A nanobody against a Pseudomonas antibiotic biosynthesis monooxygenase

The target was an antibiotic biosynthesis monooxygenase from Pseudomonas, or possibly one domain of it.

Target sequence: MSINAVSTLEIEWTKGIDAELAVGIRNSVAELQCLQGCHSYTLTESAGQSHRWLLSGYWLSEEAMDRHFASVAIEMLLISIGNSAAAVRFGSFSRRLGEQHGTR

Its site combined a helical face, including E75, M76, L78, I79 and G82, with a loop at N83 and A85 and a strand running from A86 to F90. The binder was a nanobody of 122 residues, numbered sequentially along the chain.

Starting sequence: QVQLVETGGGLVQAGGSLRLSCAASGNVEGIFAMGWYRQAPGKQRELVAAIFSSKGAAYADSVQGRFTISRDNAKNAVYLQMNSLTPEDTAVYFCNALVIEGGRNFEIEFYWGQGTQVTVSS

Predicted complex (target, then binder):
């Protein structure tokens, strides 16, 4: 099975993140990893910019990626960071035409 | 730009009820979610209730079963019905809105109201 779509969720924090919020975000990542069509879902920090985090999802289809943007898991995540986030940016990326490998 | 105005706060005796209202104005077309937070003296602001575009609602454990959030999309307003109030519910209540801009590559902006005081006397 191959990855056909990538989602990004970039969070800019207004201040440093306390331990409780960090645990909550990791729990949200674990929930997102369980969504149908999710190959993996990861959390990374910006090198040299501690106020910026990146959540990356790797999806088996564009359709699975698109559905996750409306998921309860994403909605709960956004509400949970509302006290601390300055901005949240979503990105979506698809495999280029003609480069897909796999079945058939 | 989104502006949020809370109304409905006040003084009420324990066991009583209040209904908070929050009206959004400005560039309201991108409002994705609205909710209520509260901040009691000496405590951090905490989520009370939120209502999502999926029509789902989330509640803090301490208010589950007593508070109900509802939404009027035509008026871009959210309401919090607060029943069975106790002194522990005393706080400034803030309305919040999450506003989405863009298509598949979009941003979410967070907007806050000025707050409305709720005081529950014993």
């Amino acid at each position: 099975m191959s990855i056909n779509a990538v989602s990004t969720l970039e969070i800019e924090w207004t201040k440093g993140i306390d331990a409780e919020l960090a645990v909550g975000i990791r729990n949200s990542v674990a929930e997102l990893q369980c969504l149908q069509g999710c190959h993996s879902y990861t959390l990374t920090e910006s090198a040299g910019q501690s106020h910026r985090w990146l959540l990356s999802g790797y999806w088996l289809s564009e359709e699975a990626m698109d559905r996750h943007f409306a998921s309860v898991a994403i909605e709960m995540l956004l509400i949970s960071i509302g006290n601390s986030a300055a901005a949240v940016r979503f990105g979506s990326f698809s495999r280029r035409l003609g480069e897909q490998h796999g079945t058939r | 730009q989104v502006q949020l105005v809370e109304t409905g706060g006040g003084l009420v005796q324990a066991g009583g009820s209040l209904r908070l209202s929050c009206a959004a104005s400005g560039n309201v077309e991108g409002i994705f979610a609205m909710g209520w937070y509260r901040q009691a003296p000496g405590k951090q602001r905490e989520l009370v209730a939120a209502i999502f575009s999926s029509k789902g609602a989330a509640y803090a454990d301490s208010v589950q079963g007593r508070f109900t959030i509802s939404r009027d999309n035509a008026k871009n307003a959210v309401y919090l019905q607060m029943n069975s109030l106790t002194p522990e519910d005393t706080a400034v209540y803030f309305c919040n809105a999450l506003v989405i801009e863009g298509g598949r590559n979009f941003e979410i902006e967070f907007y806050w109201g000025q707050g409305t005081q709720v005081t529950v006397s014993s």

At the outset, the binder's CDR1 and CDR2 lay against the helix, its framework touched I79 and N83, and CDR3 followed the strand. Every structure and every effect on binding here was a computational call on a modelled interface, and none was measured. Each variant added mutations to the best design so far, which we will call the template, and was compared with it.

Variant 1. Introduced together into CDR2, S54R and G56R were a predicted improvement for binding. The binder's S54 had hydrogen-bonded to the target's E75, whereas R54 found no steady partner. Position 56 went from no steady contact to a salt bridge with that same glutamate. The charge pair was a plausible source of the gain, though this variant could not separate the mutations. Both entered the template.

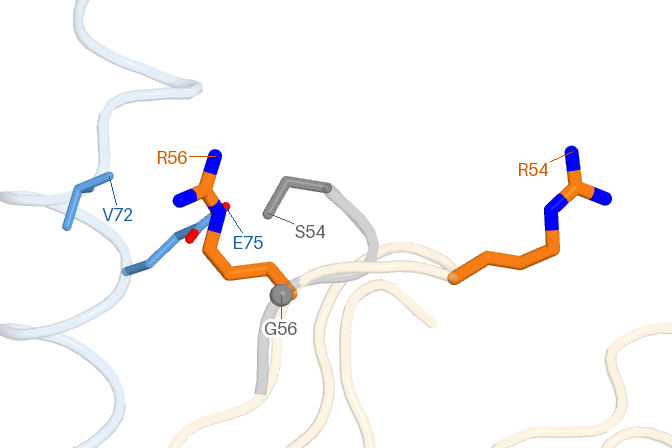
S54R and G56R near the target's V72 and E75, with the old binder laid onto the new pose, old side chains gray, new ones orange and target residues blue. Here and below, any dashes link polar atoms that lie close in one sampled model; the discussion ignores those that don't recur across predictions.

Variant 2. Predicted binding strength for F110M, in CDR3, was far lower than for the template. F110 had rested against the target's G82, A85 and V88, and with methionine the complex could not be modelled with confidence. A glycine leaves the helix surface open, which may suit a flat ring better than a flexible chain.

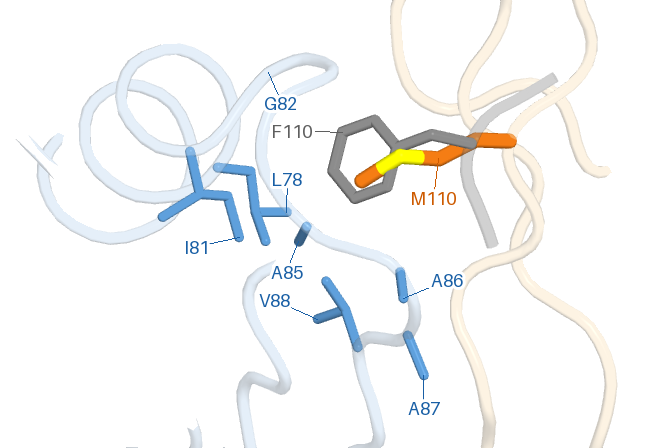
F110M with the target's L78, G82, A85 and V88.

Variant 3. For L98A with F110L, both in CDR3, the prediction was a large setback. L98 had leaned on the target's L78, and F110 on the patch around G82. Again no reliable binding arrangement emerged. Shortening one hydrophobic side chain and removing the other's ring could each have contributed.

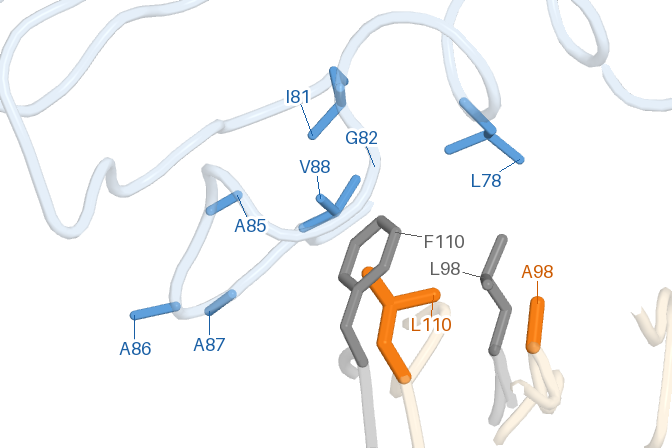
F110L and L98A with the target's L78, G82, A85 and V88.

Variant 4. Placed in CDR2, F52Y was a predicted setback. The tyrosine kept phenylalanine's contacts with the target's E75 and I79 and added M76, while the binder's F32 gained a contact with E75. However, the binder's L47 left I79, and R56 lost its salt bridge. The added hydroxyl may have disturbed neighbors that mattered more than the extra packing.

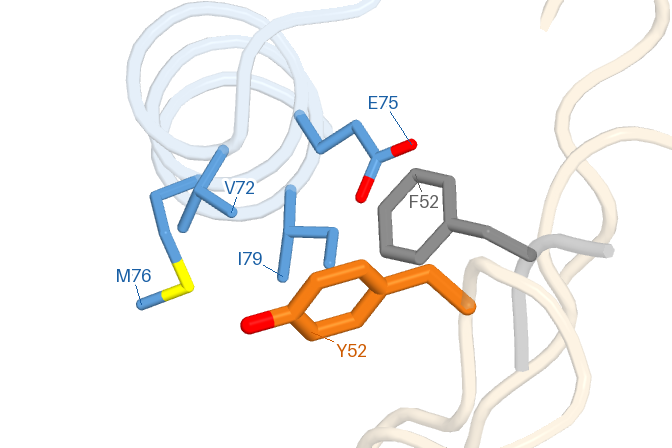
F52Y with the target's V72, E75, M76 and I79.

Variant 5. With A50D in CDR2 and E109D in CDR3, modelled binding was far weaker than the template's. A50 had sat against the target's I79, while E109 had no steady contact, and the variant could not be placed confidently. Burying a carboxylate against isoleucine is costly, so I suspect A50D, although it was not tested alone.

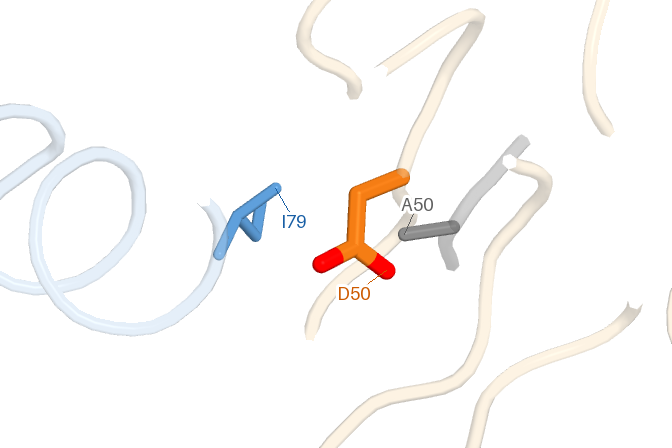
A50D with the target's I79.

Variant 6. The computed verdict on E109R was a large improvement. Where glutamate had no steady partner, arginine lay against the target's A87. The binder's F110 also reached I81, while its N105 lost a hydrogen bond to the backbone of the target's S92. CDR3 may have settled better along the strand, but these modest shifts did not fully explain the gain. E109R was carried forward.

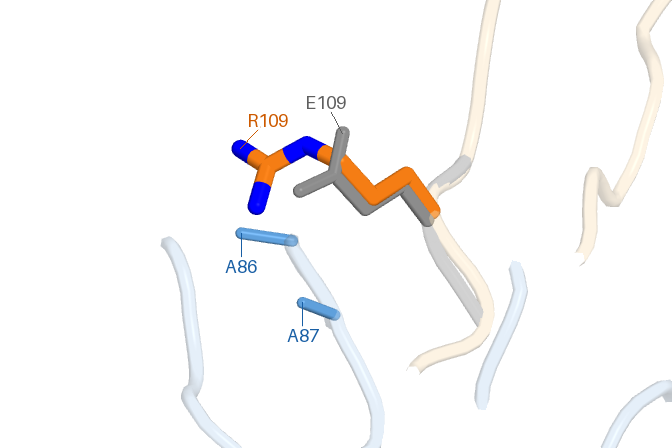
E109R with the target's A86 and A87.

Variant 7. Introduced into this new template, the reversion R54S was a large predicted improvement. R54 had only grazed the target's A70, whereas serine recovered the hydrogen bond to E75. The binder's F32 also picked up E75, and its E107 picked up A87. A small polar residue apparently fitted better here, which suggested that G56R had supplied the benefit in variant 1. The template now carried just G56R and E109R.

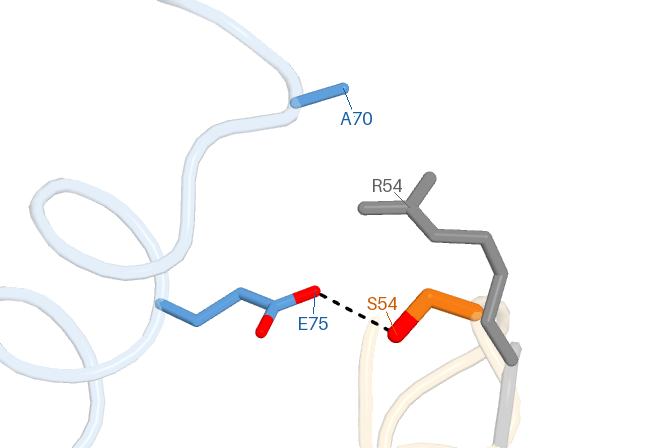
R54S with the target's A70 and E75.

Variant 8. Expected binding strength for R56Y fell far below the template's. Arginine had both packed against the target's V72 and formed the salt bridge with E75. Tyrosine merely brushed E75 and M76. A neutral ring seemed a poor substitute for a long side chain ending in a positive charge.

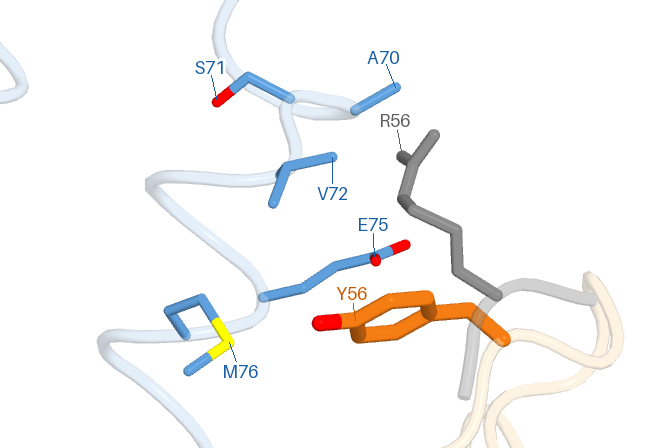
R56Y with the target's V72, E75 and M76.

Variant 9. For F52V with F110Y, the prediction was a setback. The shorter V52 kept the target's E75 but lost M76 and I79, and the binder's S54 lost its hydrogen bond. Y110 gained a hydrogen bond to the backbone of the target's L78 and kept the backbone pairing with A86, but gave up packing on I81, A86 and V88. With losses at both positions, neither mutation could take the blame alone.

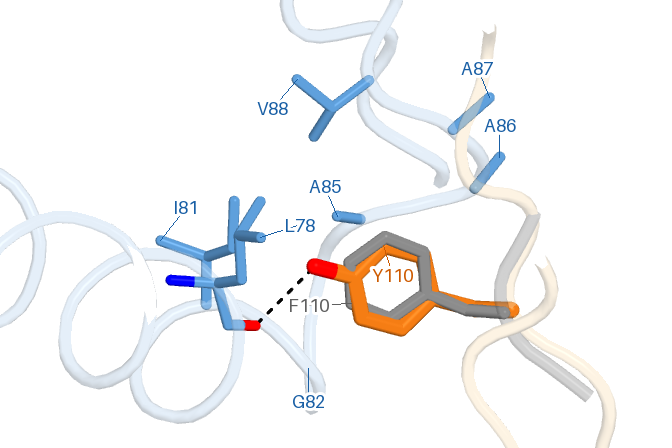
F110Y with the target's L78, I81, G82, A86 and V88.

Variant 10. Placed in CDR3, F106N was predicted to be neutral for binding. Phenylalanine and asparagine made the same backbone-to-backbone hydrogen bond with the target's F90. Pairing between strands uses main-chain atoms, which probably explained why the ring was dispensable. The template stayed as it was.

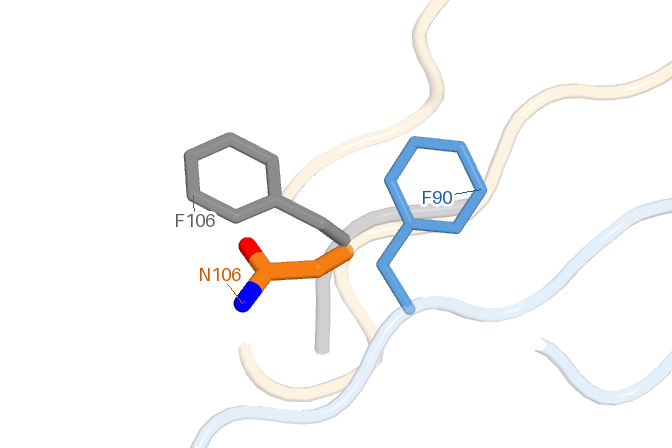
F106N with the target's F90.

Variant 11. Combining F32H in CDR1 with R56W and F106I gave far weaker modelled binding than the template. H32 only skimmed the target's E75 and L78, where phenylalanine had packed. W56 covered V72, M76 and I79 but made no salt bridge, and the binder's S54 also let go of E75. I106 kept the backbone bond to F90 and added packing there. The new hydrophobic contacts apparently could not offset the losses around E75, though no single mutation was isolated.

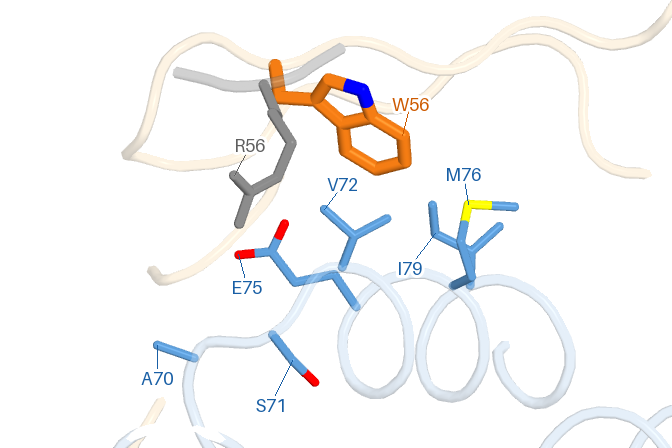
R56W with the target's V72, E75, M76 and I79.

Variant 12. The computed verdict on I108A with F110Y, both in CDR3, was a neutral change. A108 kept the backbone bond to the target's V88 but lost isoleucine's packing on F90. Y110 again bonded to the backbone of L78 while shedding I81, A87 and V88, and the binder's F32 lost E75. Either both mutations were mild or their effects cancelled. Neither was kept.

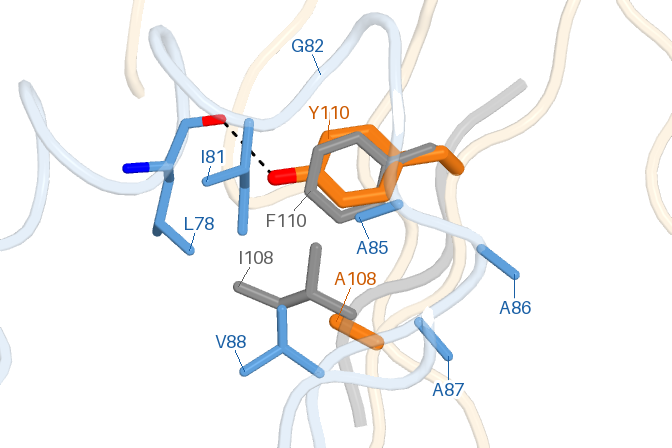
F110Y and I108A with the target's L78, G82, A86 and V88.

Variant 13. Introduced into CDR2, S54D was a predicted setback. Serine's hydrogen bond to the target's E75 disappeared, aspartate found no steady contact, and the binder's R56 came away from V72. Repulsion between the aspartate and E75 was a reasonable inference. At this position, serine had now outperformed both a positive and a negative residue.

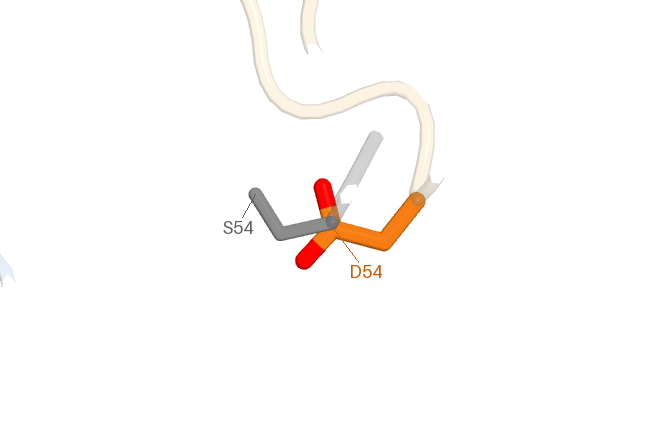
S54D, with the old binder laid onto the new pose and no target residue near enough to be drawn.

Variant 14. With A58P in CDR2 and L98I and F110H in CDR3, predicted binding dropped far below the template's. A58 had lightly touched the target's M76 and I79, L98 had met L78, and F110 had covered the stretch from I81 to V88. No trustworthy model of the complex was obtained. Proline's constrained backbone, isoleucine's different branching and histidine's smaller, polar ring were all possible causes.

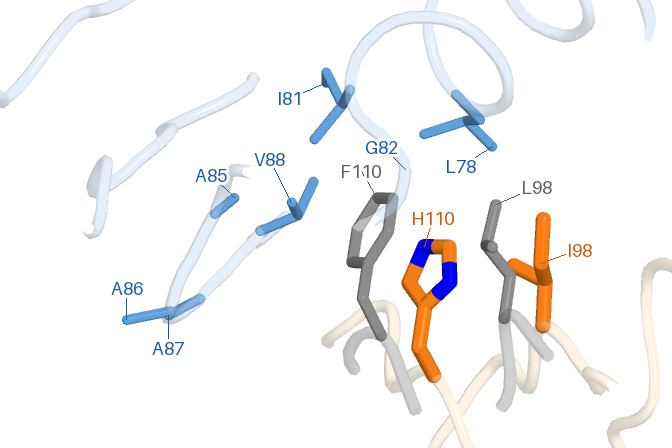
F110H and L98I with the target's L78, I81, G82 and V88.

Variant 15. For A50V, the prediction was a neutral change. Valine packed against the target's I79, which alanine had only grazed in this template, but the binder's framework residue Y37 lost its hydrogen bond to the I79 backbone. This looked like an even trade, and A50 stayed.

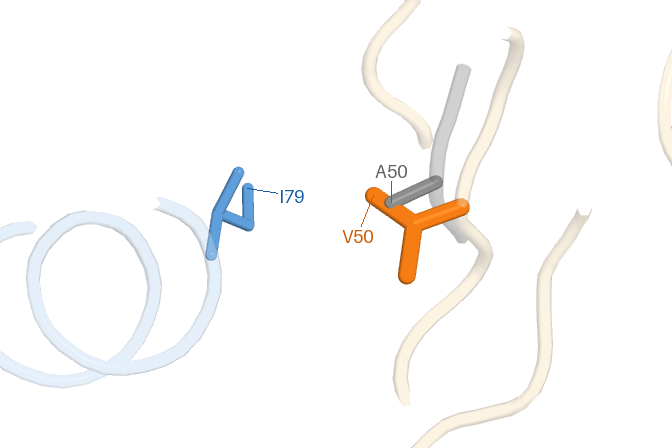
A50V with the target's I79.

Variant 16. Introduced together, A58V, F106N and F110Y were a predicted improvement. V58 made only light contact with the target's M76, and N106 preserved the backbone bond to F90. Y110 added its hydrogen bond to the L78 backbone and, although it lost V88, held on to I81, G82 and A85 through A87. The binder's S54 lost E75, and its R109 lost A87. The tyrosine's hydroxyl offered an appealing explanation, but F110Y was never tested alone, and its earlier combinations had brought no gain. All three mutations entered the template.

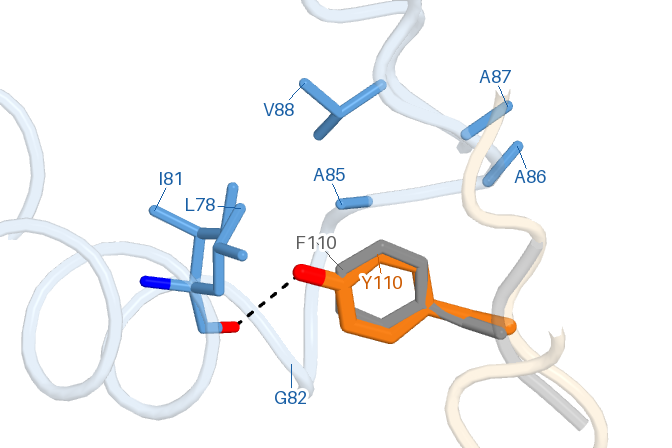
F110Y with the target's L78, I81, G82, A85, A86 and A87.

Variant 17. Modelled binding for R56F was far weaker than for this template. Phenylalanine kept arginine's packing against the target's V72 but could not form the salt bridge. The binder's F32 lost E75, while its V58 and R109 gained M76 and A87. Since the V72 contact survived, the missing charge pair was the likeliest cause, consistent with the tyrosine and tryptophan variants.

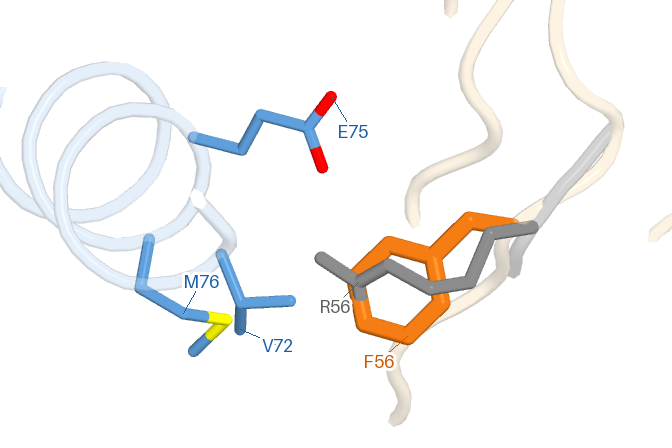
R56F with the target's V72, E75 and M76.

Variant 18. The computed verdict on F52I was a neutral change. Isoleucine reached the target's E75 and I79 just as phenylalanine had, while the binder's V58 gained M76 and its F32 lost E75. Position 52 seemed to need enough nonpolar bulk to reach I79, with or without a ring. F52 was retained.

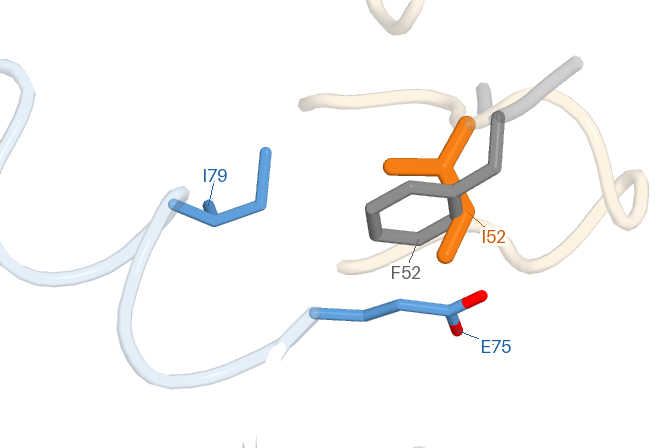
F52I with the target's E75 and I79.

Variant 19. Placed in CDR3, N106G was a large predicted setback. The backbone bond to the target's F90 survived, and the binder's S54, V58 and I100 gained contacts with E75, M76 and F90, respectively. Further along the loop, however, Y110 lost its packing on A85 and A86 and its backbone bond to A86. Glycine's flexibility may have loosened a strand that either phenylalanine or asparagine could support.

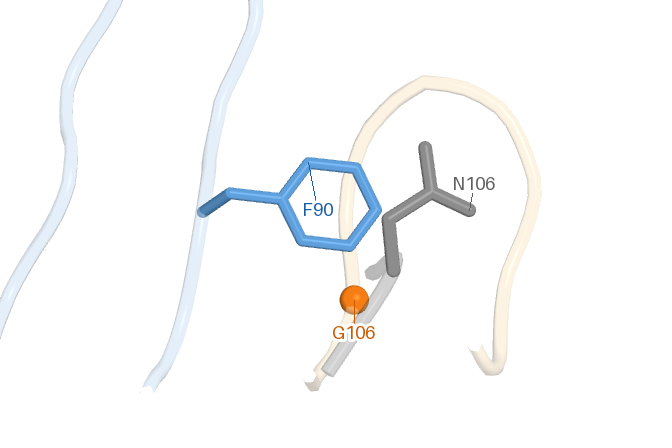
N106G with the target's F90.

The best design overall was variant 16, which differed from the start by G56R, A58V, F106N, E109R and F110Y. It had a confidently modelled interface and was predicted to bind far better than the starting nanobody.

Final sequence: QVQLVETGGGLVQAGGSLRLSCAASGNVEGIFAMGWYRQAPGKQRELVAAIFSSKRAVYADSVQGRFTISRDNAKNAVYLQMNSLTPEDTAVYFCNALVIEGGRNNEIRYYWGQGTQVTVSS

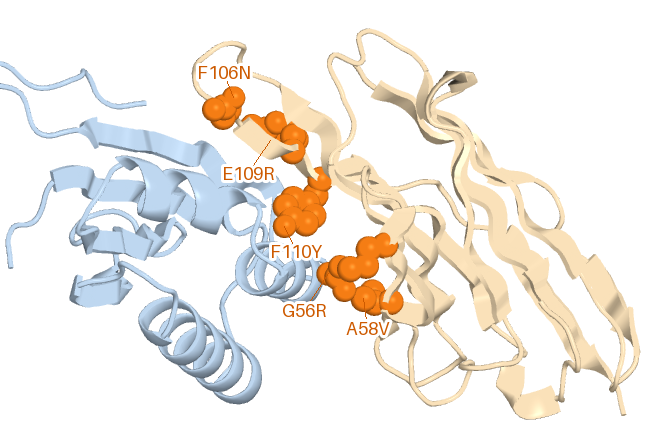
The whole final complex, with the target pale blue, the binder pale orange and side chains that differ from the start as orange spheres.

So what did this target want from a binder? Along the helix, the predictions favored arginine at binder position 56, paired with E75, and a small neutral serine at 54, even though its hydrogen bond came and went. The target's L78 and I79 were covered by the binder's nonpolar F32, L47, A50, F52 and L98, with valine tolerated at 50 and isoleucine at 52. The framework residues Y37 and R45 supplied hydrogen bonds to the I79 backbone and to N83.

Along the strand, the predictions favored backbone pairing of binder positions 106, 108 and 110 with the target's F90, V88 and A86, and phenylalanine or tyrosine at 110 to cover G82. Arginine was preferred over glutamate at 109, although it ended up near the target's like-charged R89 and the reason remained unclear. The predictions argued against aromatic residues at 56, charges at 54, tyrosine at 52, glycine at 106 and methionine at 110. Aspartate at 50 and leucine or histidine at 110 also looked risky, though they were tested only alongside other mutations.